A minibinder against a DUF5678 domain protein

Target, a DUF5678 domain-containing protein from Methanosarcinaceae (possibly one domain of it): MNFDTGDNVKLEQTDKESIMKIVAARYFTNQNWKWINLKSEINKIYKAYDELNEQYNAYPYMSRDWYVANSATKNIHMCEKWNELKELMGFLESYAQHFDFMVKNGDEKFFCIISDNSELSSDQKNAIDIARKSQYKIYEFNMQVPDEVAFEISQL

Starting design, 65 residues: MRRPIPRLSYDLGSSDDERSRSAVDAAYDALVAAARRPSRGVTVTVREDDDGTITIEILAYERER

Here is the predicted structure of the unmutated complex.
């Protein structure tokens, strides 16, 4: 909320997306839901592998798939079975950039896309279709962030 | 003339990490504090880096005469 009569602060689209992530993560936390910022956590795992591989010149006894699955077991606590996690990580390698969070509420797990009523891209629609074929649930967290600093925070 | 507020950085990784949960609360409180400032010309930049770090930069300037 802006009470000044002067120029308002303008927000770029990337600024709006980051604000929406903060608000969504706070909402999930207040619900006692588990959540993972997918791009962040998946990128950390692959970056760590690339740094290790560079350091050890393609470490001869460690496959990328094994390293990623082992790291995901330690850093992504969304699956109880190793084969389930391996399948999840295989899906996320190709499609994680199209989802903002993975969220868990008790036994229910879902991917979350944060949106402001914009039309989903064809790539996102394809990723959603593939996720559904793999029996993943996908939810949309919809909110509006104004172009100016006068914040209105709402759950959708 | 007022000086820019220093950058604040927050890592939004996962709910299993207490640092991530604390960062979410701190980032949210920083956004609310920025929205309540009674100064004209406030510029707020919020961005997420590839590693999940969220940087909030709040610049406030004196009103022009």
């Amino acid at each position: 909320m802006n009470f000044d009569t002067g120029d308002n602060v303008k927000l770029e689209q990337t600024d709006k997306e980051s604000i929406m992530k903060i608000v969504a993560a706070r909402y999930f936390t207040n619900q006692n839901w588990k959540w993972i910022n997918l791009k962040s956590e998946i990128n950390k795992i692959y970056k760590a592998y690339d740094e290790l591989n560079e350091q050890y010149n393609a470490y001869p006894y460690m496959s990328r798939d094994w390293y990623v699955a082992n790291s995901a077991t330690k850093n992504i606590h969304m699956c109880e079975k190793w084969n389930e996690l391996k399948e999840l990580m295989g899906f996320l390698e190709s499609y994680a950039q199209h989802f903002d969070f993975m969220v868990k509420n008790g036994d229910e797990k879902f991917f979350c896309i944060i949106s402001d009523n914009s039309e989903l891209s064809s790539d996102q629609k394809n990723a959603i279709d593939i996720a559904r074929k793999s029996q993943y649930k996908i939810y949309e967290f919809n909110m509006q962030v104004p172009d100016e600093v006068a914040f209105e925070i709402s759950q959708l | 003339m007022r000086r820019p507020i220093p950058r604040l950085s927050y890592d939004l990784g996962s709910s299993d990490d207490e640092r991530s949960r604390s960062a979410v609360d701190a980032a949210y409180d920083a956004l609310v504090a920025a929205a309540r400032r009674p100064s004209r010309g406030v510029t707020v930049t919020v961005r997420e880096d590839d590693d999940g770090t969220i940087t909030i930069e709040i610049l406030a300037y004196e009103r022009e005469r």

The binder's first helix lay against a target helix bearing Ile19, Ile22 and Arg26. On one side, binder loop residues 12 to 15 hydrogen-bonded to a target strand at Trp35 and Asn37. On the other, the binder's second strand ran past target Val9, Asp15, Ser18 and Lys21. All structures and binding outcomes here were computed, and none was measured. Every swap was in the binder, and the starting design served as the first running best.

Trial 1. Gly13Gln + Arg47Asp. Gly13 shared a backbone hydrogen bond with target Asn37, and Arg47 grazed target Asp15 and Ser18. Against the running best, the variant's predicted binding was judged worse. No reliable pose emerged. A side chain at 13 may have disturbed the backbone pairing, or the new acid may have repelled target Asp15.

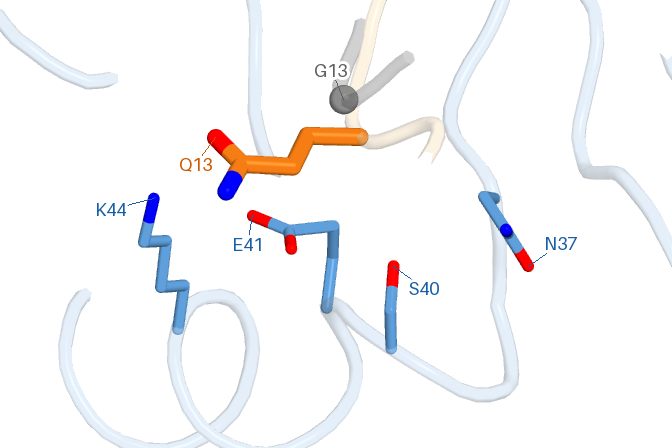
Gly13Gln near target Asn37, Ser40, Glu41 and Lys44, with the old side chain gray, the new one orange and target residues blue, as in all close-ups. The close-ups each come from a single predicted structure, whose polar contacts are dashed; the discussion ignores those that don't recur across predictions.

Trial 2. Ser20Trp. Ser20, in the first helix, only brushed target Trp35. Upon this swap, the complex was predicted to form less readily. The binder could not be placed with confidence, perhaps because an indole was too large for the space beside target Trp35.

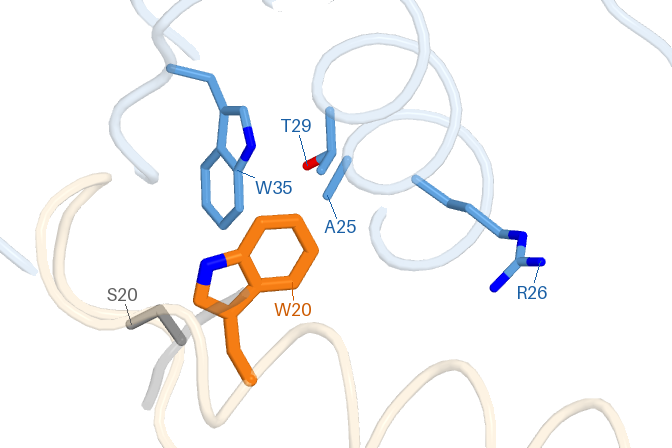
Ser20Trp, laid onto the earlier design's pose, with target Ala25, Arg26, Thr29 and Trp35.

Trial 3. Leu12Tyr + Ala27Leu + Ala35Val. Leu12's backbone bonded to target Asn37, while helix residues Ala27 and Ala35 rested on target Ile22 and Phe151, respectively. The computed outcome for engagement of the target was a loss. The pose became uncertain. All three side chains grew, so crowding was plausible, though none could be singled out.

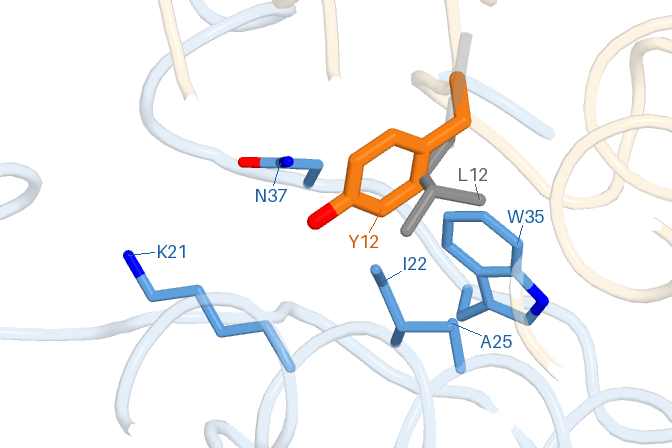
Leu12Tyr with target Lys21, Ile22, Ala25, Trp35 and Asn37.

Trial 4. Val42Gln + Thr45Ser. In the second strand, Val42 lay against target Val9 and Thr45 skimmed target Asp15. Predicted binding was judged better, and this variant became the running best. Gln42 and Ser45 touched those same partners only lightly, but hydrogen bonds appeared from binder Asp16 to target Asn75 and from the binder Asp49 backbone to target Lys39. The local contacts did not explain the gain.

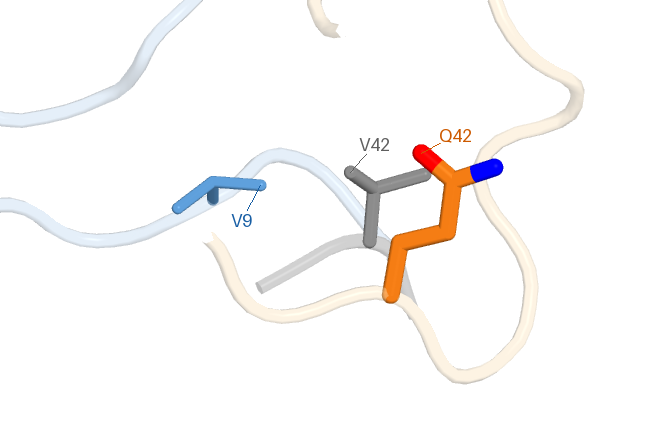
Val42Gln with target Val9.

Trial 5. Leu12Ala + Val46Leu + Asp50Phe. Leu12 now leaned on target Ile22 besides bonding to Asn37. Val46 sat against target Ser18 and Ile19, its backbone bonded to Asp15, and Asp50 grazed target Lys39. The modelled complex formed far less readily, with no dependable pose. Lost hydrophobic contact at 12 or a poor fit at 46 could have been responsible.

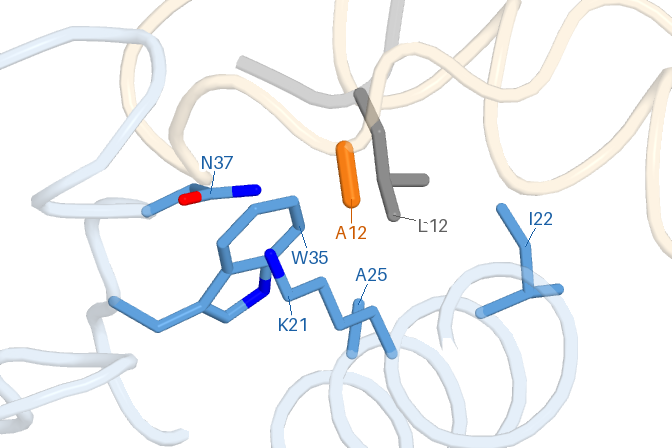
Leu12Ala with target Lys21, Ile22, Ala25, Trp35 and Asn37.

Trial 6. Ser39Asp + Gln42Tyr. Loop residue Ser39 had no lasting target contact, and Gln42 brushed target Val9. The predicted result for engagement was a loss. The pose was unresolved, and such sparse earlier contacts offered no clear explanation.

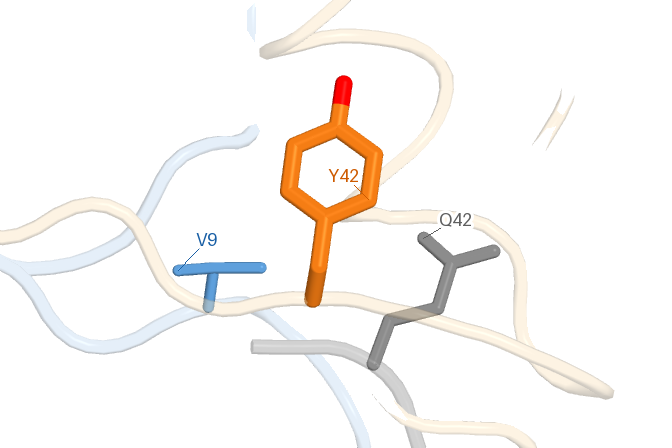
Gln42Tyr, laid onto the earlier design's pose, with target Val9.

Trial 7. Ala35Leu. Ala35 rested on target Phe151. Predicted binding was judged about equivalent, so the swap was not kept. Leu35 lightly touched target Val9, Leu11 and Val149. Binder Arg40 gained a salt bridge to target Asp4, and Val46 a backbone bond to target Ser18. However, binder Asp25, Leu31 and Asp49 lost their links to target Arg26, Ile22 and Lys39, respectively. The gains and losses may have cancelled.

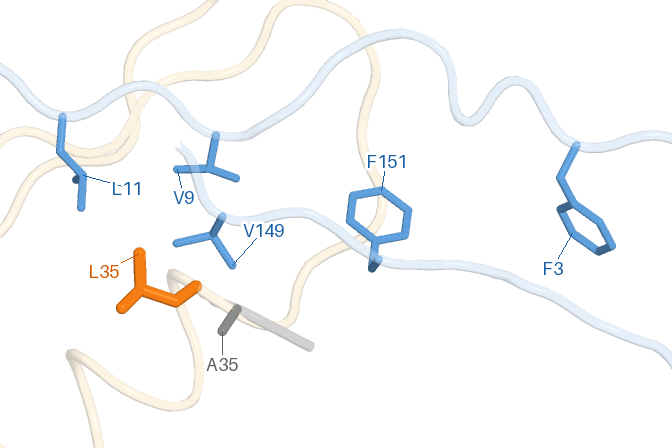
Ala35Leu with target Phe3, Val9, Leu11, Val149 and Phe151.

Trial 8. Ser15Leu. Ser15 nestled against target Lys34 and Trp35, bonding to the Trp35 backbone through both its backbone and its side chain. With leucine, the complex was predicted to form far less readily. No trustworthy pose remained. Leucine's bulk probably kept the loop from lying close to the target strand.

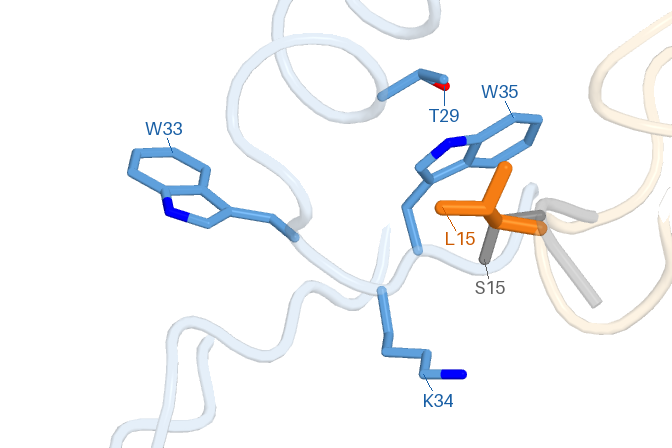
Ser15Leu with target Thr29, Trp33, Lys34 and Trp35.

Trial 9. Val44Ala + Val46Leu + Asp51Glu. Val44 skimmed target Leu11 and Asp15, Val46 held its place on target Asp15, Ser18 and Ile19, and Asp51 grazed target Ser40. The computed effect on engagement was a large loss, and the binder's position was uncertain. Val46Leu had now featured in two large losses, which suggested a poor fit without isolating it.

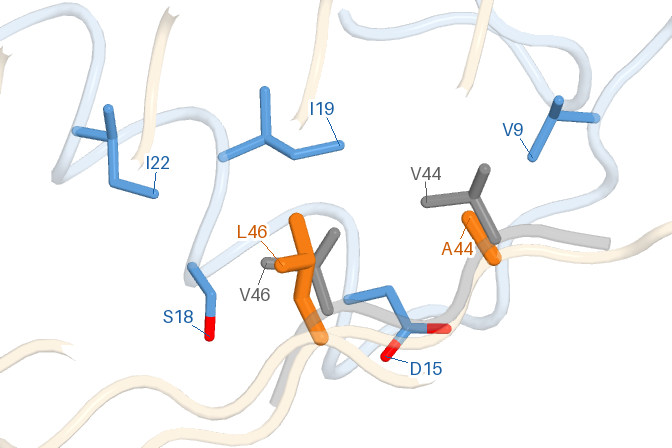
Val46Leu and Val44Ala with target Val9, Asp15, Ser18, Ile19 and Ile22.

Trial 10. Arg47Leu + Glu48Arg + Asp50Asn. Arg47 brushed target Thr14, Asp15 and Ser18, and Asp50 brushed target Lys39. Glu48 lay against target Lys21 and Lys39, with a salt bridge to Lys21, a hydrogen bond to Asn37 and a backbone bond to Ser18. Predicted binding was judged far worse. No convincing pose was found. Placing a positive charge between two target lysines seemed the likeliest cause, though the other swaps may have contributed.

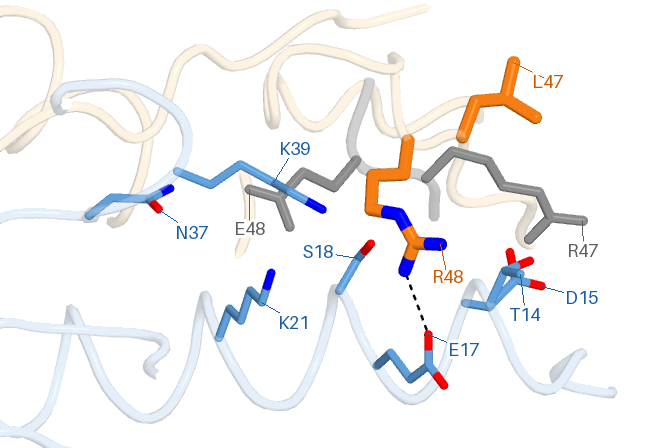
Glu48Arg and Arg47Leu with target Thr14, Asp15, Glu17, Ser18, Lys21, Asn37 and Lys39.

Trial 11. Pro6Ala + Ser15Gly + Asp25Asn. Pro6, in the first strand, had no persistent target contact. Ser15 bonded to target Trp35 and touched Lys34, and helix residue Asp25 formed a salt bridge with target Arg26. The modelled complex formed more readily, making this the running best. Ala6 stayed out of contact, Gly15 kept the backbone bond, and Asn25 only grazed target Arg26. Binder Asp16 moved from target Asn75 to Lys34, and binder Arg21 reached target Thr29 and Asn32, while binder Leu31 left target Ile22. Glycine may have let the loop settle differently, but the credit belonged to the three swaps together.

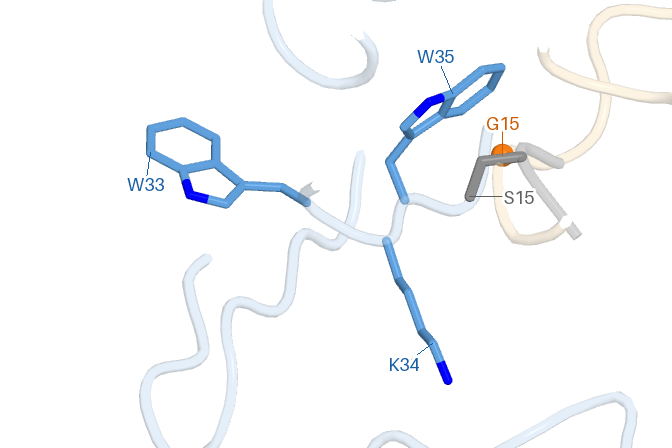
Ser15Gly with target Trp33, Lys34 and Trp35.

Trial 12. Val46Ile. Val46 lay against target Ser18 and Ile19, with its backbone bond to Asp15. The predicted outcome for engagement was a loss. Ile46 kept all these contacts, so they did not account for it. Taken with the leucine variants, the result suggested little room for an extra carbon.

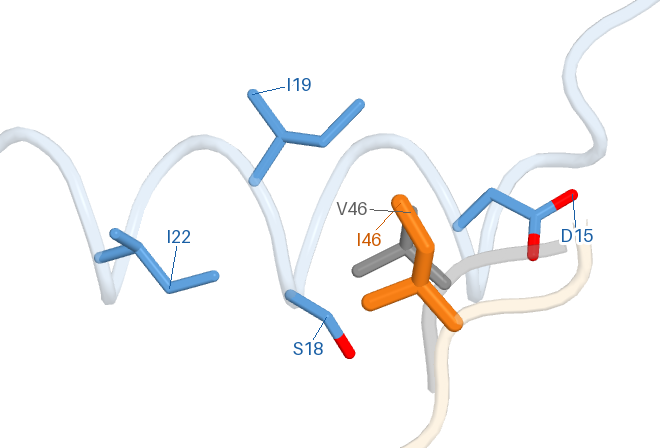
Val46Ile with target Asp15, Ser18, Ile19 and Ile22.

Trial 13. Arg21Ser + Pro38Trp + Gln42Ser. Helix residue Arg21 lay on target Thr29 and hydrogen-bonded to its backbone and to Asn32. Loop residue Pro38 had no stable contact, and Gln42 grazed target Val9. Predicted binding was judged worse. Trp38 settled onto target Val9, Leu11 and Val149, Ser42 still grazed Val9, and binder Val46 gained a backbone bond to target Ser18. Ser21 only brushed target Thr29, so losing the arginine's bonds may have outweighed those gains.

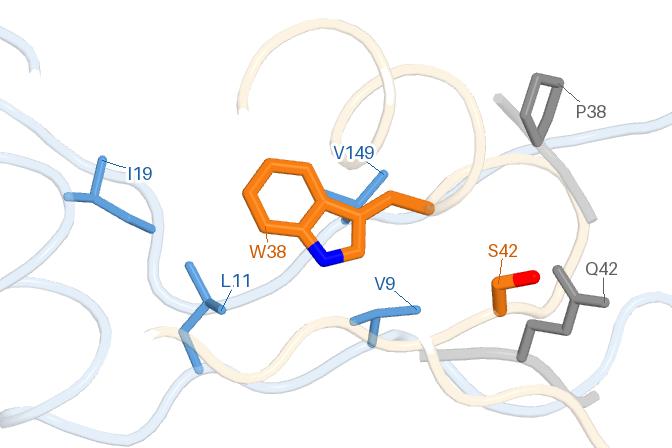
Pro38Trp and Gln42Ser, with the old binder laid onto the new pose, near target Val9, Leu11, Ile19 and Val149.

Trial 14. Ala35Leu. In the current background, Ala35 made only faint contact with target Val149. Upon this swap, the complex was predicted to form far more readily, and the variant became the running best. Leu35 again lightly touched target Val9, Leu11 and Val149. Binder Leu31 regained target Ile22, binder Leu12 met target Trp35, and the binder Gly41 backbone bonded to target Asp7. Leucine probably helped seat the whole binder. The contrast with trial 7 indicated that its benefit depended on the swaps from trial 11.

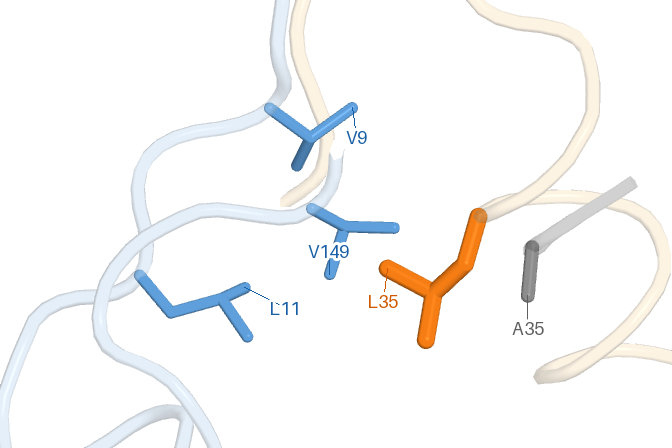
Ala35Leu with target Val9, Leu11 and Val149.

Trial 15. Asp50Glu. Loop residue Asp50 skimmed target Lys39 and Ser40. Computed engagement was essentially unchanged, and the running best stood. Glu50 brushed only target Ser40. Binder Ser14 gained contact with target Ile36, while binder Leu12 left target Trp35 and binder Arg40 lost a salt bridge to target Asp7. Position 50 seemed too peripheral for a longer acid to matter.

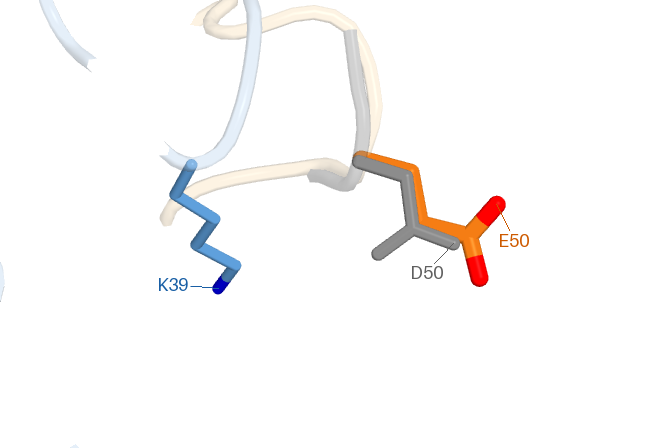
Asp50Glu with target Lys39.

Trial 16. Asp50Leu. Asp50 again began with light contacts to target Lys39 and Ser40. Predicted binding was judged about equivalent, and the swap was not carried forward. Leu50 grazed target Ser40, and binder Leu12 lost contact with target Trp35. The charge at 50 apparently contributed little.

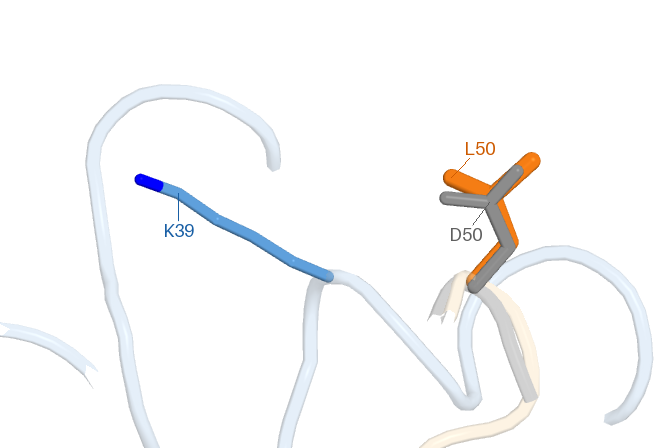
Asp50Leu with target Lys39.

The overall best was the trial 14 design, carrying Pro6Ala + Ser15Gly + Asp25Asn + Ala35Leu + Val42Gln + Thr45Ser. Its modelled interface was confident, and its predicted binding was far better than the starting design's.

Final design: MRRPIARLSYDLGSGDDERSRSAVNAAYDALVAALRRPSRGQTVSVREDDDGTITIEILAYERER

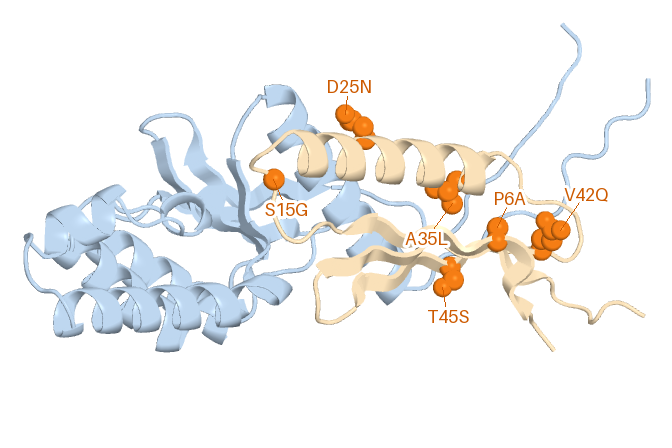
The final complex, with the target pale blue, the binder pale orange and side chains differing from the start as orange spheres.

The predictions favored a binder loop lying close to the target strand, with Leu12, Gly13 and Gly15 making backbone bonds to target Asn37 and Trp35. They favored a hydrophobic face of binder Leu12, Val24, Tyr28, Leu31 and Ile54 over target Ile19, Ile22, Ala25 and Trp35. In the later background, they also favored Leu35 reaching toward target Val9, Leu11 and Val149, and valine suited the spot at 46 beside target Ser18 and Ile19.

Around this core, the best model placed binder Glu48 against target Lys21 and Asn37, Arg21 against target Thr29 and Asn32, and Arg40 against target Asp4 and Asp7. Binder position 50 tolerated glutamate or leucine. The predictions disfavored bulk at binder positions 15 and 20 and anything tried that was larger than valine at 46. Less certainly, because other swaps came with them, they disfavored replacing binder Leu12 or Gly13, shortening Arg21, or reversing the charge at 48.